# Substitutions in a minibinder against a Pectobacterium single-stranded DNA-binding protein

The target was single-stranded DNA-binding protein from Pectobacterium, possibly just one domain of it, and the binder was an 80-residue miniprotein. All structures and outcomes here were predicted by computation, and none was measured.

Target sequence: MSLLLQGKFLGARNREFTNNSGSYSFYELGVENLRPDGWGGQQSVQTAVRIPKKFVDAGILDKFQRLVGKNVLVPVWVDAYSGKNGATVQITLESDLIDVLPDQK

Starting design: GIEISKENYEFGIDLLNSVYGSPEVEKAKYELIDLSFKFEKDGTILFRKEGIKYFNENEDKLPEFLQNAFILLIERIYNQ

Predicted structure:
């Protein structure tokens, strides 16, 4: 069973980490939503979704250009890691089947 | 290697230890830990390039849950 993250597709970006211990990089896609701010207005909330390298190697990034700005459903996997220092959540792309929905008014 | 704080080391150990499963998963987890951290006699904790090298060479062979955990560790350490 997959979870679906709905929102405005922001595109993808590369995250790079380099220092004397070596380097690592990966791509993530972004999805924007608006949430109540507690004062009668709304705030933009952006969710990063990690793109496994297998999808990047298969060319998923070429498909993303036409999706930017559209209302989408992104299939995601949510991993939770817990320890004595609290919990951490990672959101990861489950498949390359991203659906486009009608715009929200 | 780069020096890391005790707090970041403990975060990384907690994160990686939250991953458990088959004997193959446990072996890969402990190998990443052994390659990634070194304790100096003066109390300094180093994050070693051997861990990242191993991860870059074997990432696609690791369970996705372990991959994601190690990526989170990299992000934490490289942003300290």
């Amino acid at each position: 069973m997959s979870l679906l993250l709905q929102g405005k597709f922001l595109g993808a970006r590369n995250r790079e980490f380099t220092n004397n211990s070596g380097s690592y990089s990966f791509y993530e896609l972004g999805v924007e939503n608006l949430r109540p701010d507690g004062w009668g207005g709304q705030q933009s909330v952006q969710t990063a979704v990690r793109i496994p390298k297998k999808f990047v190697d298969a060319g998923i990034l070429d498909k993303f250009q036409r999706l930017v700005g559209k209302n989408v459903l992104v299939p995601v996997w949510v991993d939770a890691y817990s320890g004595k220092n609290g919990a951490t959540v990672q959101i990861t792309l489950e498949s390359d089947l991203i659906d486009v929905l009608p715009d929200q008014k | 290697g780069i020096e890391i704080s005790k707090e970041n080391y403990e975060f990384g150990i907690d994160l990686l230890n939250s991953v458990y499963g088959s004997p193959e998963v446990e072996k890969a987890k402990y190998e990443l830990i052994d390659l990634s951290f070194k304790f100096e006699k003066d109390g300094t904790i180093l994050f070693r390039k051997e861990g990242i090298k191993y991860f870059n060479e074997n990432e696609d062979k690791l369970p996705e849950f372990l991959q994601n955990a190690f990526i989170l560790l990299i992000e934490r350490i490289y942003n300290q």

The starting design laid helix 4 across the target's strands. Along this helix, F65, A69 and L72 gathered around target Y81, and N68 hydrogen-bonded to target D79 and T92. Binder I71, I74, E75 and Y78 covered an aromatic patch formed by target F17, Y24 and F26.

Binder helix 1 also met target Y81, through L15 and S18, while helix 3 ran past target S21, S23, Y24 and K53. The backbones of binder I2 and F47 hydrogen-bonded to S21, in a target loop. Each variant was compared with the reference, meaning the best design up to that point, beginning with this one.

## 1. I2L

Binder I2, in the N-terminal loop, rested against target N19 and made a backbone hydrogen bond to S21. The leucine variant scored level with the reference and was not kept. L2 only grazed those two residues, and binder D14 lost a hydrogen bond to target N85, suggesting that these peripheral contacts mattered little.

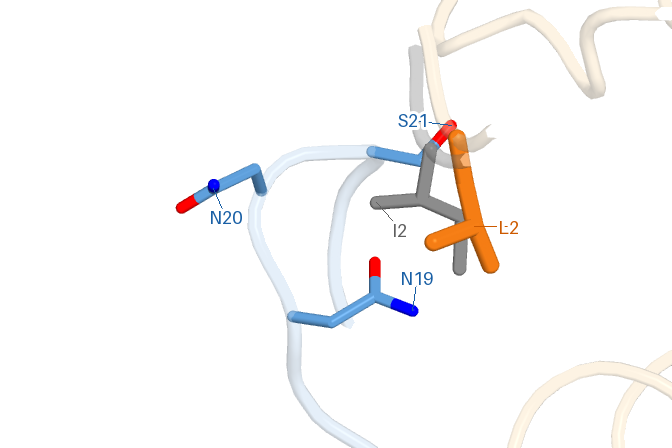
I2L beside target N19, N20 and S21, with the old side chain gray, the new one orange and target residues blue. Each close-up shows one of several predicted models, with close polar atoms joined by dashes; a bond that most other predictions lack is treated as absent in the text.

## 2. E59Q

In helix 3, binder E59 hydrogen-bonded to target Y24 and lay against both Y24 and K53. With glutamine there, the design scored below the reference. No reliable pose emerged. Glutamine keeps the length of glutamate but not its charge, so lost attraction to target K53 was a plausible cause.

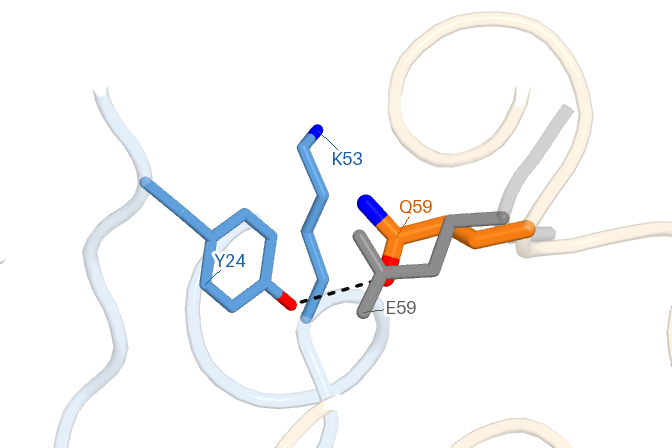
E59Q with target Y24 and K53.

## 3. F65S

Serine replaced binder F65, a helix 4 residue that touched target D79 and Y81 and hydrogen-bonded to Y81 through its backbone. The variant scored about the same as the reference, which stayed in place. S65 kept the backbone bond but lost the packing, so the ring appeared dispensable.

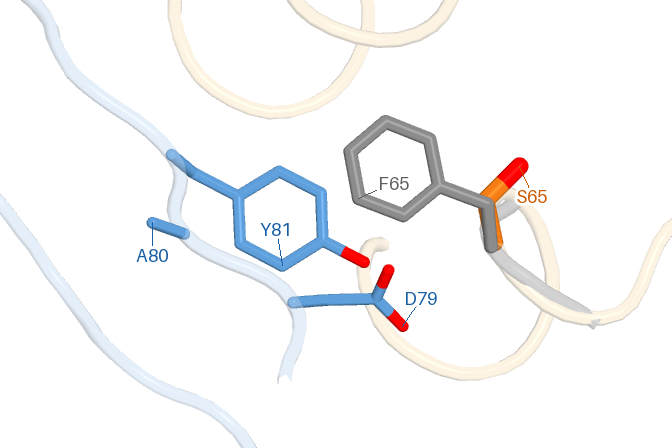
F65S next to target D79, A80 and Y81.

## 4. F47K

Binder F47, in strand 2, met the target through a backbone hydrogen bond to S21. Lysine here scored below the reference, and the complex could not be modelled with confidence. Since lysine offers the same backbone, that contact did not explain the result. The ring may have supported the binder's own fold.

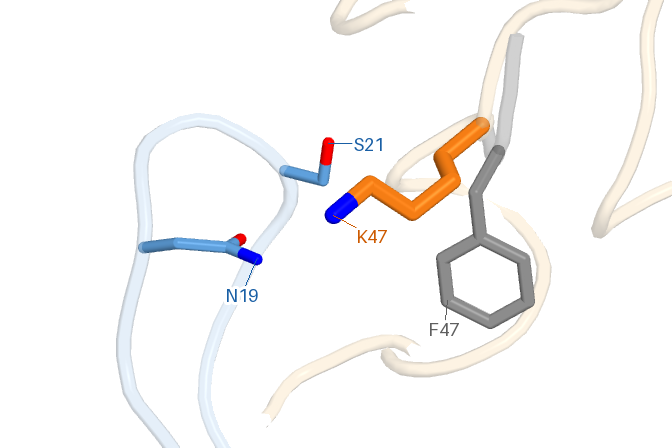
F47K near target N19 and S21.

## 5. I52N

Binder I52, in helix 3, only brushed target S21 and S23. Its substitution by asparagine scored far below the reference and left the pose uncertain. Such faint contacts could hardly account for so large a drop. Perhaps a polar amide disturbed hydrophobic packing that held helix 3 in place.

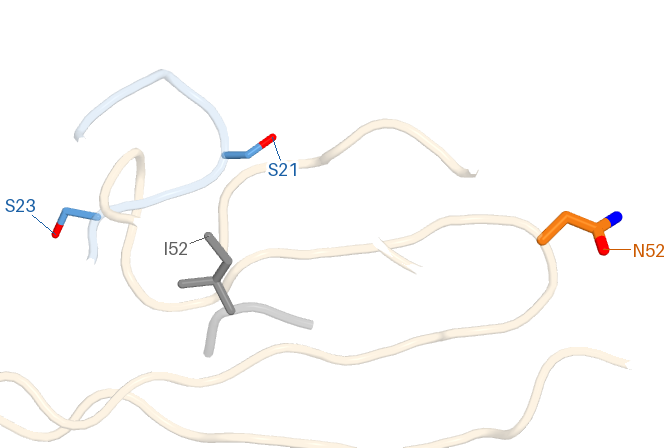
I52N overlaid on the reference pose, with target S21 and S23.

## 6. F47S

This variant put serine at binder F47, whose backbone bonded to target S21. It scored below the reference, with no dependable placement on the target. A small polar residue had now fared like a long charged one, consistent with a structural need for hydrophobic bulk in strand 2.

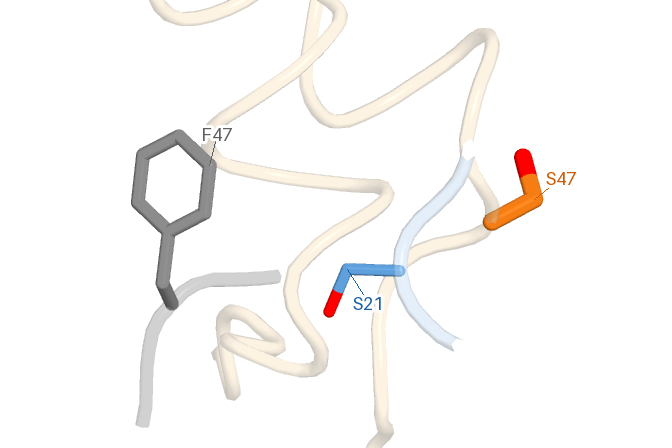
F47S superimposed on the reference pose beside target S21.

## 7. I71V

Binder I71, in the middle of helix 4, sat against target Y24, F26 and R50. Valine scored on a par with the reference and was not carried forward. V71 retained all three partners, and binder E59 gained a salt bridge to target R50. The site seemed to accept a slightly smaller branched hydrophobic residue.

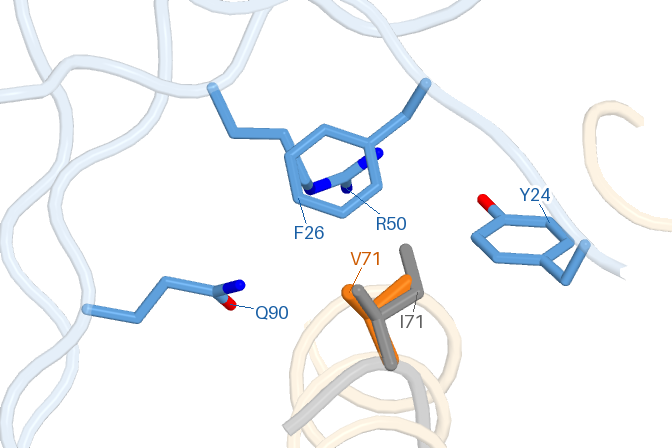
I71V among target Y24, F26, R50 and Q90.

## 8. E59D

Aspartate took the place of binder E59, the neighbor of target Y24 and K53. The design scored below the reference, and its pose was unresolved. Aspartate keeps the charge but is one methylene shorter. Together with E59Q, this suggested that the position needed reach as well as charge.

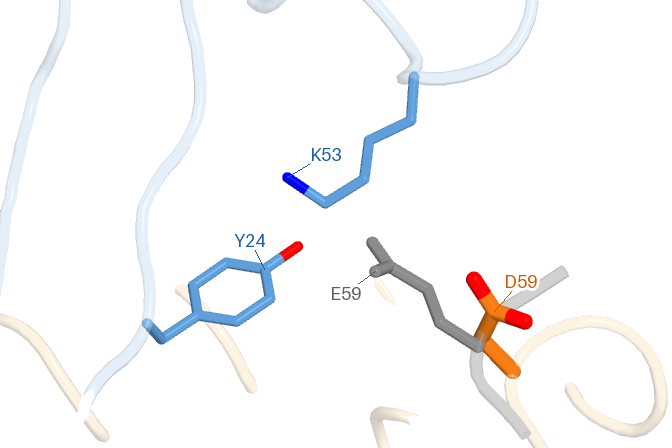
E59D laid onto the reference pose, with target Y24 and K53.

## 9. N68Y

From helix 4, binder N68 hydrogen-bonded to target D79 and T92 and touched Q90. The tyrosine variant scored below the reference. It gave no trustworthy pose, but a large ring would probably crowd this polar site and fail to reproduce the bonds of the compact amide.

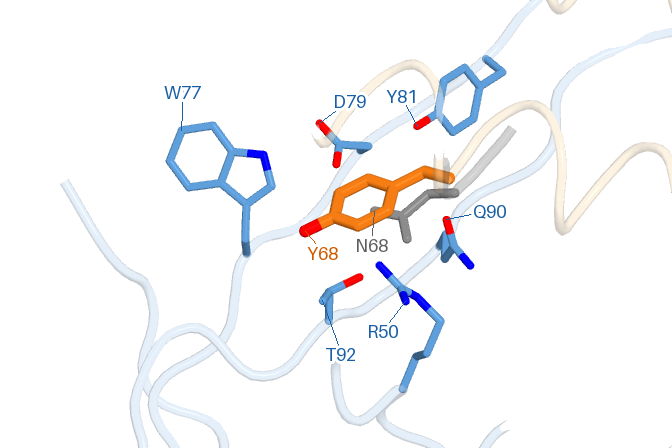
N68Y with target R50, W77, D79, Y81, Q90 and T92.

## 10. E59L

Binder E59, which bonded to target Y24 and lay alongside K53, was changed to leucine. This scored below the reference and yielded no convincing complex. Leucine could in principle lean on a tyrosine ring, but its side chain offers neither charge nor hydrogen bonding. All three substitutions here pointed to a preference for a full-length carboxylate.

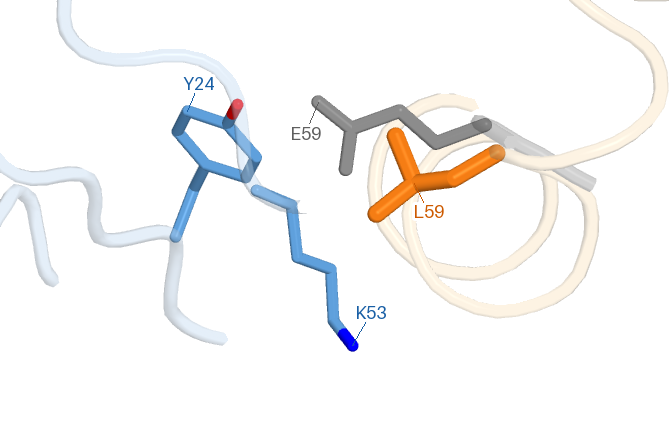
E59L alongside target Y24 and K53.

## 11. Y78W

Near the end of helix 4, binder Y78 covered target F17, T18 and N19 and hydrogen-bonded to N19 and the G22 backbone. Tryptophan scored even with the reference and was not adopted. W78 kept the packing without either hydrogen bond. Either aromatic contact was what mattered, or the larger ring made up for the lost bonds.

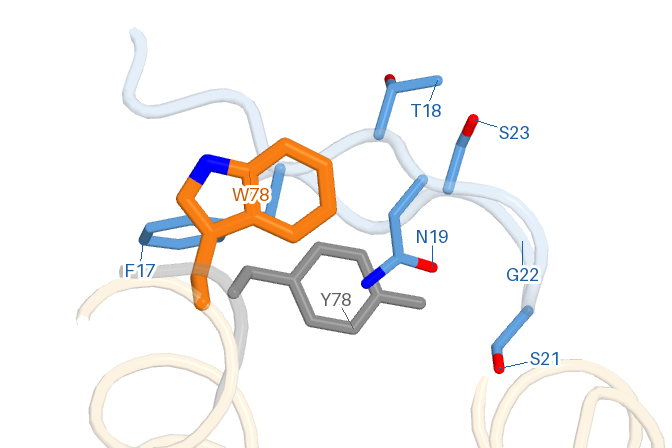
Y78W against target F17, T18, N19 and G22.

## 12. E75K

Binder E75, in helix 4, lay over target F17 and F26. Reversing its charge with lysine gave a variant that scored far below the reference. No pose was firm enough to read contacts from. Target R15 and R50 lay nearby, so repulsion between positive charges was a reasonable explanation.

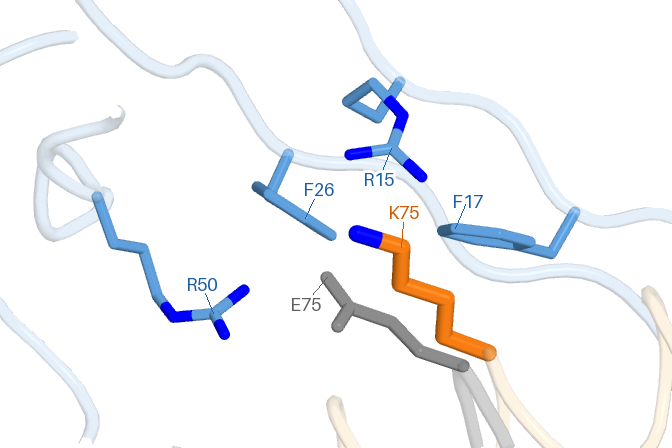
E75K placed on the reference pose, with target R15, F17, F26 and R50.

## 13. S18T

Binder S18, in helix 1, leaned on target Y81. With threonine, the design scored much like the reference, which was retained. T18 made only glancing contact with target Y81 and S82, and binder D14 came away from target G83 and N85. An added methyl group apparently offered little.

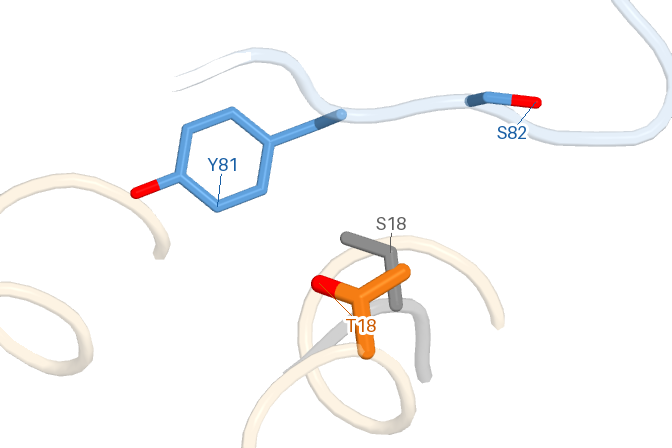
S18T beside target Y81 and S82.

## 14. I71E

Glutamate was substituted for binder I71, which nestled against target Y24, F26 and R50. The result scored below the reference and could not be positioned reliably. Although glutamate might pair with the arginine, burying a charge against two aromatic rings probably cost more. The tolerance for valine fitted that reading.

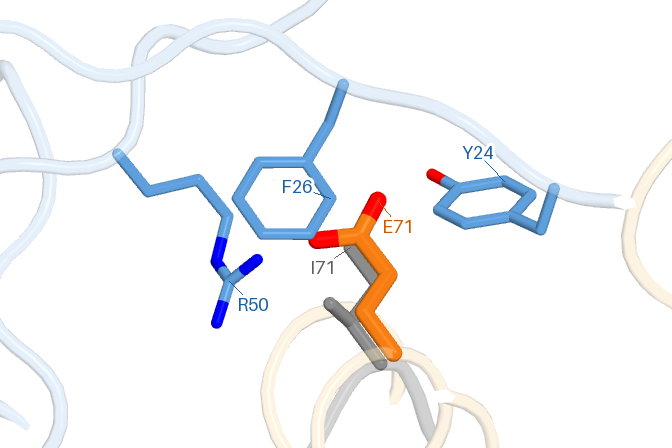
I71E overlaid on the reference pose among target Y24, F26 and R50.

## 15. S18Q

Binder S18, in contact with target Y81, became glutamine. This variant scored above the reference and replaced it. Q18 lay against target Y81 and S82 and hydrogen-bonded to both the backbone and side chain of S82. Its longer side chain probably reached partners that serine and threonine could not.

Elsewhere, binder E59 gained a salt bridge to target R50, binder D60 came near the like-charged target D57, and binder D14 lost its contacts. The E59 and D14 changes had also appeared in variants that scored level, making the new S82 bonds the likelier cause.

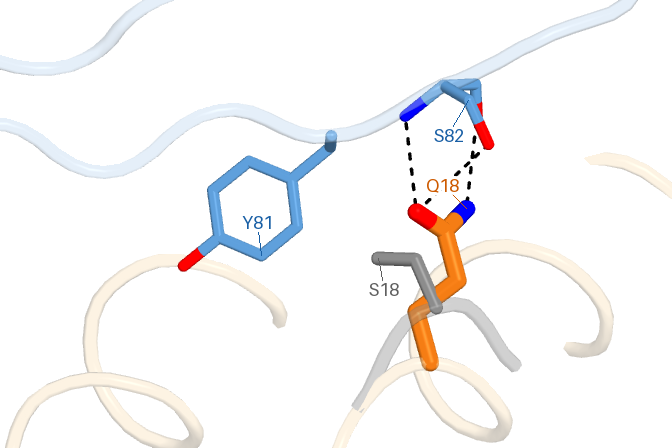
S18Q with target Y81 and S82.

## 16. Q18A

In the new reference, binder Q18 touched target Y81 and hydrogen-bonded to S82. Trimmed to alanine, the design scored far below that reference, so glutamine stayed. A18 had no lasting contact with the target. Binder E59 also lost its salt bridge to target R50, and binder E64 its packing against target T92. Position 18 may therefore have helped steady the wider interface.

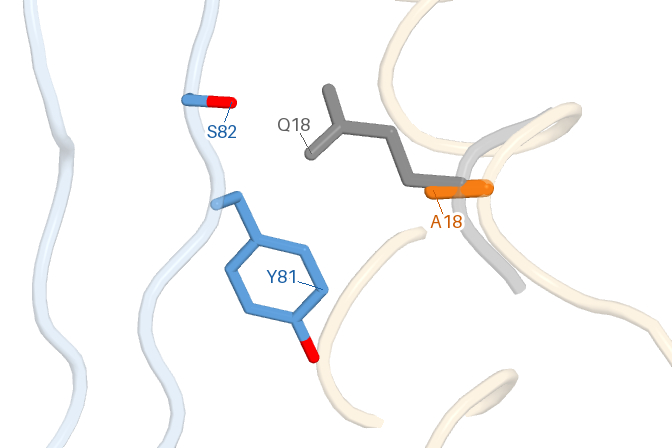
Q18A next to target Y81 and S82.

## 17. E64A

Early in helix 4, binder E64 rested on target W77 and T92 and hydrogen-bonded to T92, with its negative charge close to target D79. Alanine scored level with the S18Q reference and was not kept. A64 just skimmed target R50 and D79, while binder E75 gained a salt bridge to target R15. Relief of charge repulsion may have offset the lost contacts.

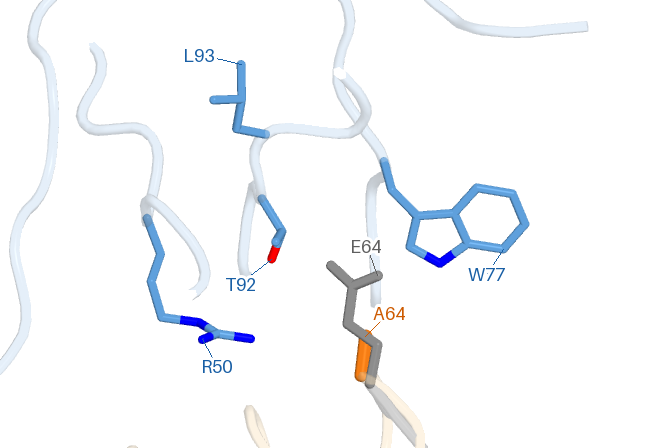
E64A near target R50, W77, T92 and L93.

## 18. E64Y

Tyrosine replaced binder E64, which lay against target W77 and T92 and near the acidic D79. The variant scored far above the S18Q reference and became the new one. Y64 fitted against target P52, W77 and T92 and hydrogen-bonded to the backbone of L93. Removing the charge with alanine had not been enough, so the gain probably came from the ring meeting proline and tryptophan surfaces, together with the new hydrogen bond.

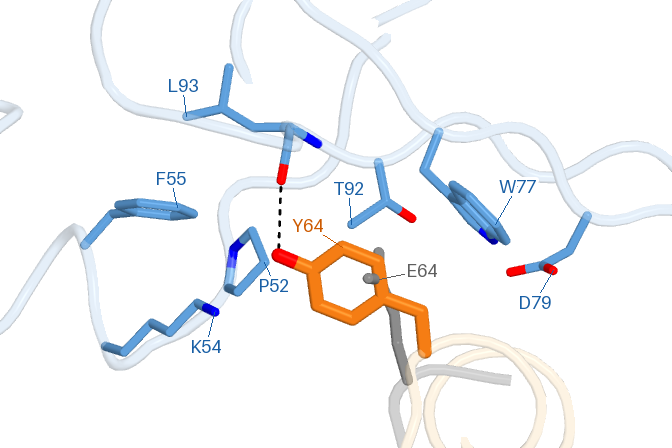
E64Y among target P52, W77, D79, T92 and L93.

## The final design

The best design carried S18Q/E64Y. It scored far above the starting design, and its interface was predicted with confidence.

Final sequence: GIEISKENYEFGIDLLNQVYGSPEVEKAKYELIDLSFKFEKDGTILFRKEGIKYFNENEDKLPYFLQNAFILLIERIYNQ

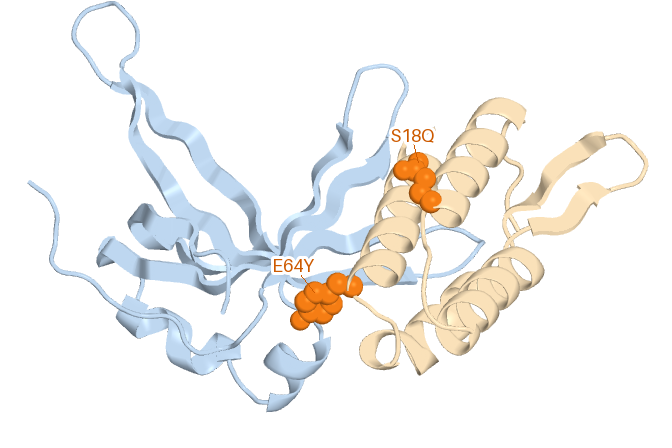
The whole final complex, with the target pale blue, the binder pale orange and the S18Q/E64Y side chains as orange spheres.

## What this target wants from a binder

The predictions favored a helix laid across the target's aromatic strands, with support from neighboring helices. At binder position 64 they favored tyrosine, reaching target P52, W77 and the L93 backbone. At position 18 they favored glutamine, long and polar enough to hydrogen-bond to target S82.

Along helix 4, the preferred residues were a compact amide at 68 for target R50, D79 and T92, a branched hydrophobic residue at 71 for target Y24 and F26, and glutamate at 75 near target R15. Either tyrosine or tryptophan served at 78. In helix 3, position 59 favored glutamate, which in the final model bonded to target Y24 and formed salt bridges with R50 and K53. Binder L15, A69 and L72 also touched target Y81 but were never varied, while positions 2 and 65 tolerated the substitutions tried.

The predictions argued against alanine at binder position 18, a shorter or uncharged residue at 59, a bulky ring at 68, a negative charge at 71 and a positive one at 75. They also disfavored polar replacements for binder F47 and I52, whose side chains had little contact with the target but may hold the binder in shape.